Reshaping a nanobody against a cyclic nucleotide-binding domain-containing protein

The starting design was a 121-residue nanobody, set against a mostly looped surface of a cyclic nucleotide-binding domain-containing protein from Alphaproteobacteria. All structures here were models, and the effects on binding were estimates, untested by experiment.

Target sequence: MKLPLPVDQFIRHQPRLVISQGLPVISAGIATDQAYYLMSGKAKDISASRVKKAFDAGDMISFVAFLALDSYATDVIAKTRCEVLAIPRHVIEDQWGSEDIASWVFACSMASDVVKKQNPTMVDYVK

Starting nanobody: QVQLQESGGGLVQPGGSLRLSCAASGRISSTYIMSWFRQAPGKEREFVATARWSTDNTFYADSVQGRFTVSRDNAKNTVYLQMNSLKPEDTAVYYCAIHDIRNPSEEYLYWGQGTQVTVSS

Structure prediction before any mutation:
């Protein structure tokens, strides 16, 4: 899922992480306190799901889970060496929510619906 | 504190198979990720495969996908790398390493000493 806001307004203030091949970008059970933007490299969701879960530069990694859940539900592994931005939740909320609260509420609602349809057993864990 | 010891390396002909073992001593956590790496003479260390200790989730380098399989025996605190259809380019020292997903450092915490695999006719 591509970032709906200009990436440039986040780059100068966000830490950049280098993640070696084979290490997790996102681990199941970790709180959705940060969103992850893939600046370079390739990453892959290695859950048992058969749905395509590959990520390339320019992608927000598992952003539907970030919007819908309190904790990430799957492991995403660096397929190659990756550089990612770790963007705190409040930065996303302040930028998006303050500029267009209706769009933000809609995006969160859509993410919740996606999670519920794909994972019916997760209904009680959706925000 | 964890110590890792690889074993099972050796000389094998192309097309052959080997099973490497990585025995862990010490406390193993469900948050550990175990990875296999290899290093051929004069080359940089390269990633081979990874598995999360608490799940069946695995990931393989493209060069070994379909030929290598990771498995584990939790009772023995041992992880295995089954290597099938071996090629001369698989010749390397093979290492196992552990990372903890709770560790903010993005480096592997523990490394084994390595085991030599040689594929030659």
């Amino acid at each position: 899922m591509k970032l709906p806001l200009p990436v440039d307004q986040f780059i100068r203030h966000q830490p950049r992480l280098v993640i070696s091949q084979g290490l997790p970008v996102i681990s199941a059970g970790i709180a959705t306190d940060q969103a992850y933007y893939l600046m370079s490299g390739k990453a892959k969701d290695i859950s048992a799901s058969r749905v395509k879960k590959a990520f390339d530069a320019g992608d927000m990694i598992s952003f539907v889970a970030f919007l819908a859940l309190d904790s990430y539900a799957t492991d995403v592994i660096a397929k190659t060496r990756c550089e990612v931005l770790a963007i705190p939740r409040h930065v996303i909320e302040d930028q998006w929510g303050s500029e267009d609260i209706a769009s933000w509420v809609f995006a969160c609602s859509m993410a919740s619906d996606v999670v519920k349809k794909q994972n019916p057993t997760m209904v009680d864990y959706v925000k | 504190q964890v110590q890792l010891q690889e074993s099972g390396g050796g000389l094998v002909q192309p097309g052959g198979s080997l099973r490497l073992s990585c025995a862990a001593s010490g406390r193993i956590s469900s948050t550990y990720i175990m990875s296999w790496f290899r290093q051929a003479p004069g080359k940089e260390r390269e990633f081979v495969a990874t598995a999360r200790w608490s799940t069946d989730n695995t990931f393989y380098a493209d060069s070994v996908q379909g030929r290598f399989t990771v498995s584990r025996d939790n009772a023995k605190n041992t992880v295995y790398l089954q290597m099938n259809s071996l090629k001369p380019e698989d010749t390397a020292v093979y290492y196992c390493a552990i990372h903890d997903i709770r560790n903010p450092s993005e480096e592997y915490l523990y490394w084994g000493q390595g085991t030599q695999v040689t594929v030659s006719s």

With each chain numbered sequentially, the nanobody's I33 in CDR1, framework F47, and H99 and Y108 in CDR3 covered the target loop from Q21 to P24, while its I101 reached target S27. In CDR2, R52 and N57 engaged target D75, and F59 lay across target K44, I46, I77 and K79.

Variant 1. The first change was S to I at position 35 in CDR1, where the serine only grazed target G22. It yielded a far tighter predicted binder and became the best design so far. The isoleucine reached target L23, and CDR3 picked up target L17 and S20. A larger nonpolar side chain plausibly filled space beside the leucine.

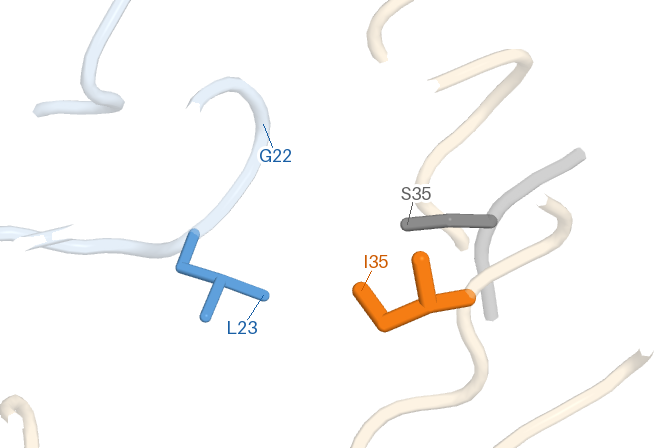
S to I at position 35 beside target G22 and L23, with the old side chain gray, the new one orange and target residues blue. Throughout, dashed lines are the polar contacts of just the one model drawn; the description keeps to bonds found in a majority of the models.

Variant 2. This combined N to H at position 57, I to P at position 101 and S to H at position 105. N57 had touched target I46 and hydrogen-bonded to D75; in CDR3, I101 had met target S27 and I30, and S105 target L17. Against the best design so far, predicted affinity stayed at baseline, and none was kept. H57 traded the hydrogen bond for contact with target S47, P101 gave up I30, and H105 stayed on L17. Individual effects could have offset one another.

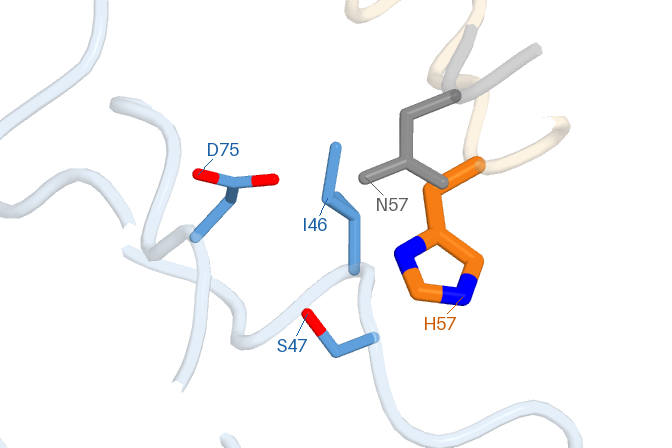
N to H at position 57, with target I46, S47 and D75.

Variant 3. Next came F to Y at position 59, whose ring lay against target G22, I46, I77 and K79. My read of the prediction was probably no real difference, so F59 stayed. Tyrosine held only I46 and I77, suggesting that these hydrophobic neighbors mattered most to the ring.

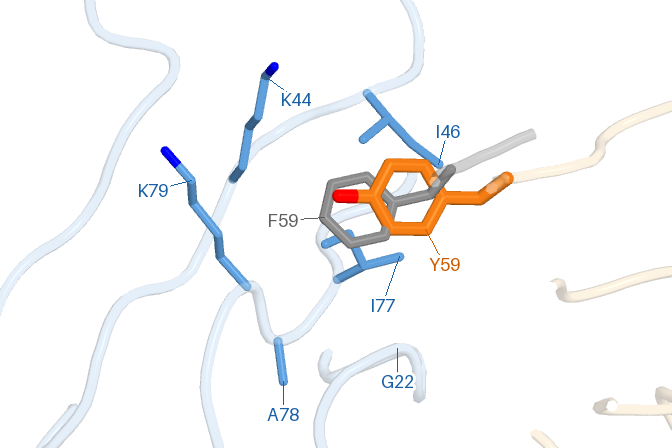
F to Y at position 59, among target residues including G22, I46, I77 and K79.

Variant 4. The change was T to S at position 58, a CDR2 residue that just brushed target I46. It gave a predicted binder equivalent to the best design so far and was set aside. Serine was equally peripheral, so the missing methyl group presumably had little to do.

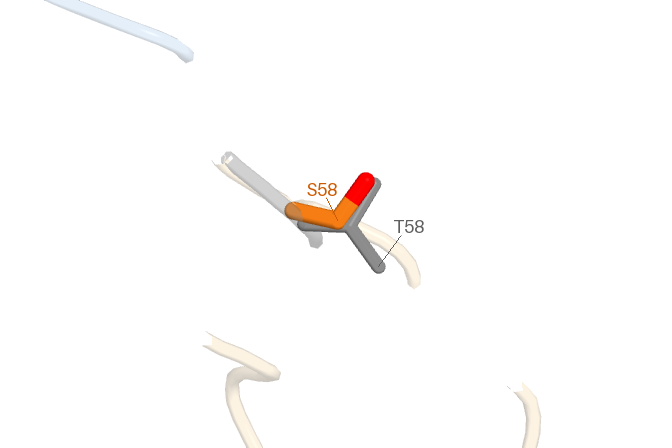
T to S at position 58, with no target residue near enough to be drawn.

Variant 5. This tried I to F at position 101, which rested on target S27 and I30. Predicted affinity remained about level, and I101 stayed. Phenylalanine met the same residues, so the extra bulk apparently found nothing more to grip.

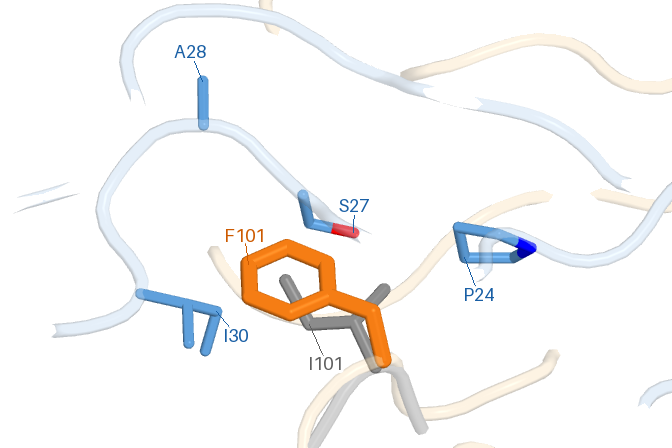
I to F at position 101, near target P24, S27, A28 and I30.

Variant 6. Here it was H to K at position 99, where the CDR3 histidine lay against target L23 and P24. I read the model as a probable loss in affinity, and the change was dropped. Lysine kept P24 but lost L23, and CDR3 let go of target L17 and S20. A flexible, charged chain likely suited this nonpolar patch less than the ring did.

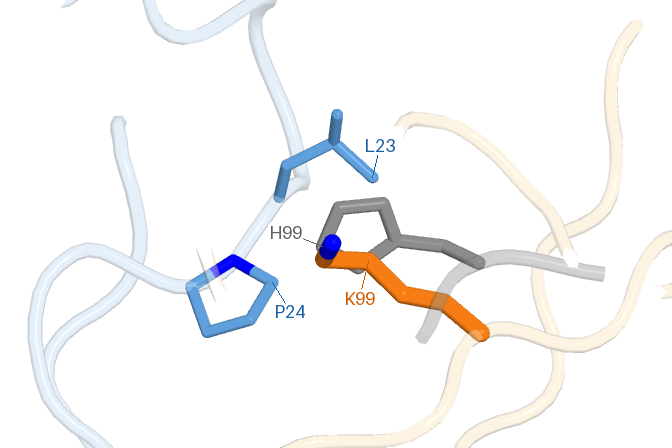
H to K at position 99, beside target L23 and P24.

Variant 7. The change was F to W at position 59, again replacing the ring over target G22, I46, I77 and K79. The modeled binder was on a par with the best design so far, which stood. Tryptophan retained all but K79, so the site seemed to accommodate a larger ring without rewarding it.

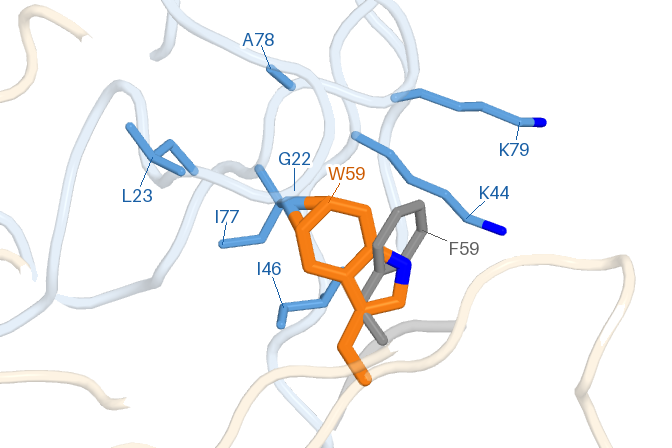
F to W at position 59, among target residues including G22, I46, I77 and K79.

Variant 8. This made F to L at position 59, on that same target patch. It lowered predicted affinity and was discarded. Leucine touched target K44, I46 and I77, and the nanobody's D62 gained a salt bridge to target K79. Since tyrosine had also lost G22 and K79 without penalty, the likelier cause was the absence of a broad aromatic face.

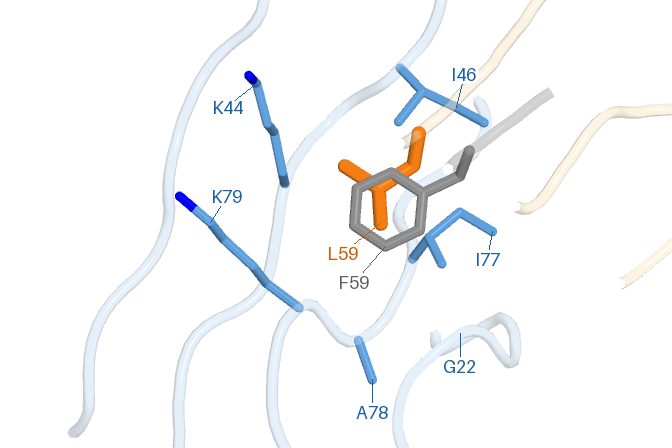
F to L at position 59, among target residues including K44, I46, I77 and K79.

Variant 9. Next was I to T at position 35, where isoleucine leaned on target L23. The prediction pointed to a loss in affinity, so I35 stayed. Threonine scarcely reached L23, and the nanobody's T50 lost its hydrogen bond to the backbone of target G22. In this background, a smaller polar residue seemed to support the loop less well.

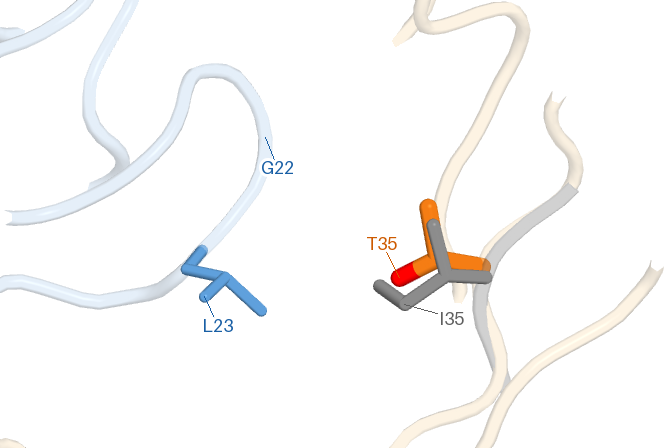
I to T at position 35, beside target G22 and L23.

Variant 10. This tried S to Y at position 105, which touched target L17. It yielded an equivalent predicted binder and was not retained. Tyrosine also met only L17, suggesting a position fairly indifferent to size.

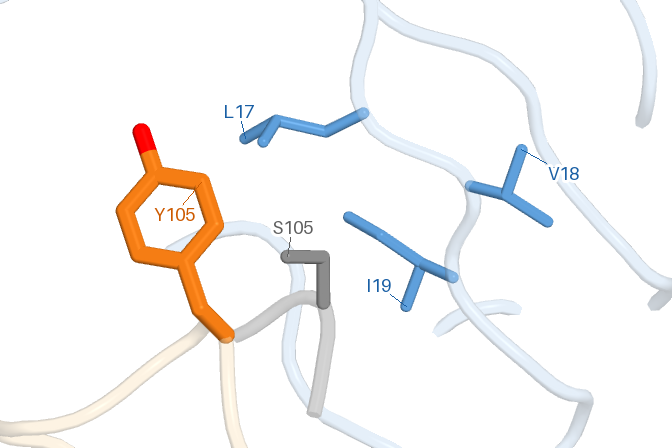
S to Y at position 105, near target L17, V18 and I19.

Variant 11. The change was R to M at position 52, where arginine formed a salt bridge with target D75. It raised predicted affinity, giving a new best design so far. Methionine settled against target P24, D75 and I77. The nanobody's T55 now hydrogen-bonded to D75, and its E106 paired backbone to backbone with target V18. Nonpolar packing probably outweighed the salt bridge, with threonine supplying a polar partner for the aspartate.

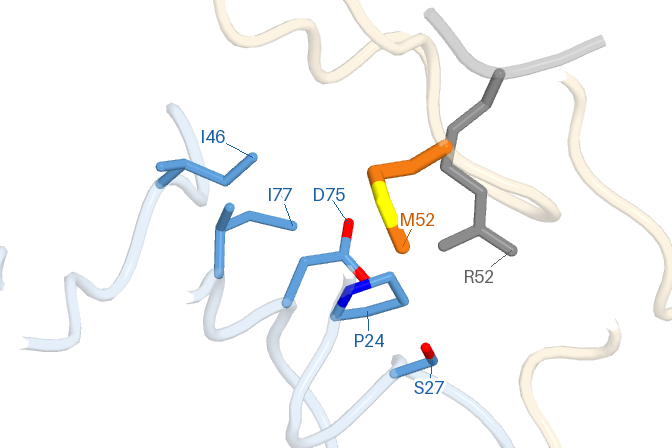
R to M at position 52, among target P24, S27, I46, D75 and I77.

Variant 12. Then came L to W at position 109, a CDR3 residue resting on target L23. My read was a probable drop in modeled affinity, and L109 stayed. Tryptophan still touched L23, but the nanobody's H99 lost that contact and E106 came away from target V18. The bulky ring may have displaced CDR3.

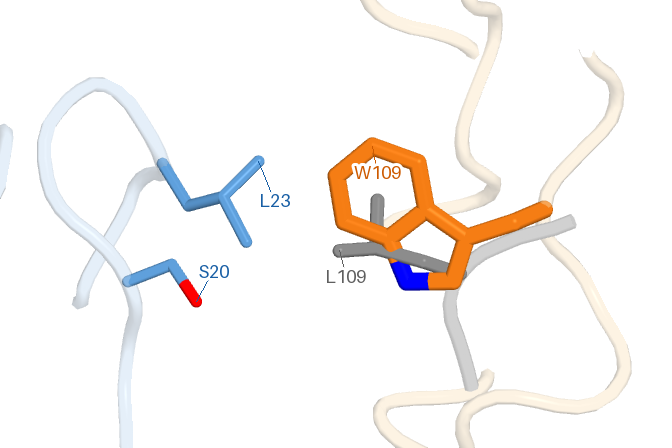
L to W at position 109, beside target S20 and L23.

Variant 13. This tested L to V at position 109, the same neighbor of target L23. The predicted binder matched the best design so far, which stood. Valine kept the contact and disturbed no others, so a compact aliphatic residue appeared sufficient.

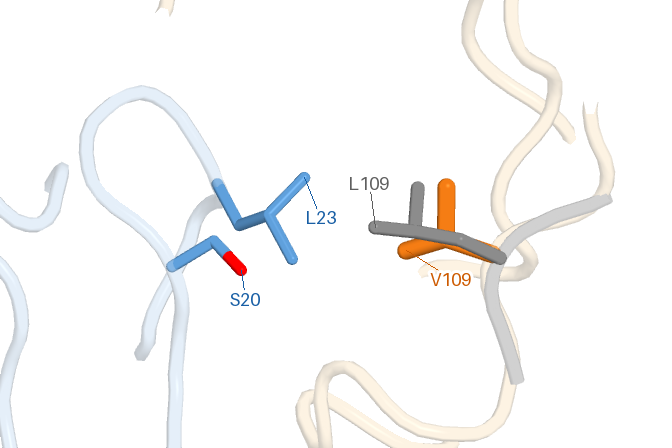
L to V at position 109, beside target S20 and L23.

Variant 14. This combined I to S at position 35, F to Y at position 59 and I to V at position 101. The old residues had touched, respectively, target L23; G22, I46, I77 and K79; and P24, S27 and I30. Together the changes raised predicted affinity, and all were carried forward. S35 only skimmed L23, Y59 held G22 and I77, and V101 held S27 and I30. The nanobody's F37 moved onto target S20 and L23, and its W53 reached target G29. No single change could be credited, but F37 may have taken over at L23, making isoleucine dispensable.

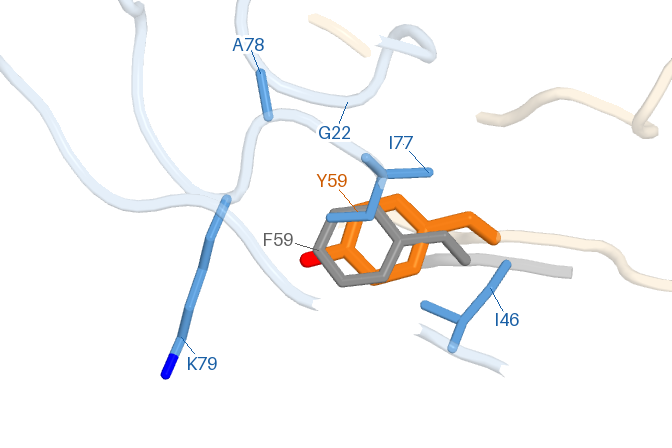
F to Y at position 59, with target G22, I46, I77, A78 and K79.

Variant 15. This combined M to V at position 52, T to K at position 55 and E to T at position 106. M52 had contacted target P24, I46, D75 and I77, and T55 had hydrogen-bonded to D75. E106 had engaged target V18 and S20 and formed a salt bridge with R81. The prediction indicated a large loss in affinity, and none was kept. V52 touched only D75, and K55 made no lasting contact. T106 retained hydrogen bonds to V18 and S20 but lost the salt bridge. Any of these losses could have contributed.

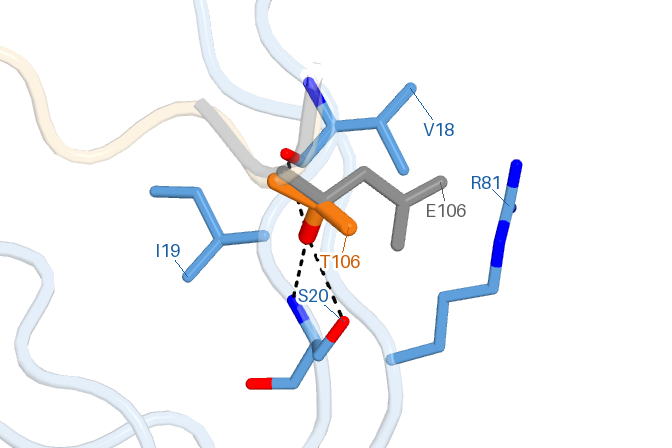
E to T at position 106, beside target V18, I19, S20 and R81.

The best design overall was variant 14, carrying M52, Y59 and V101, with position 35 back at serine. It had a confidently modeled interface and was predicted to bind far better than the start.

Final nanobody: QVQLQESGGGLVQPGGSLRLSCAASGRISSTYIMSWFRQAPGKEREFVATAMWSTDNTYYADSVQGRFTVSRDNAKNTVYLQMNSLKPEDTAVYYCAIHDVRNPSEEYLYWGQGTQVTVSS

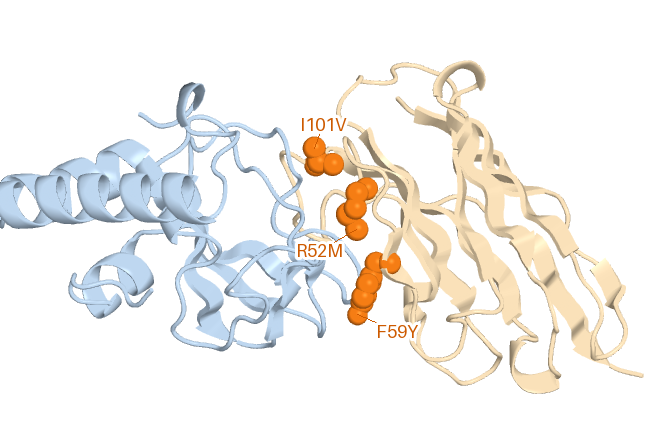
The final complex, with the target pale blue, the nanobody pale orange and side chains differing from the start as orange spheres.

The predictions favored nonpolar cover for target G22, L23 and P24, supplied by the nanobody's I33, F37, F47 and L109. Isoleucine at position 35 helped early, but the final combination did without it. Around target I46 and I77, they favored methionine at position 52 and an aromatic ring at 59.

The best model also gave target D75 neutral hydrogen-bond partners in T55 and N57, and placed E106 against target V18, S20 and R81, though the value of these residues was never isolated. Positions 58, 101 and 105 appeared tolerant. The predictions argued against lysine at 99, leucine at 59, tryptophan at 109, threonine replacing isoleucine at 35, and the combination of V52, K55 and T106.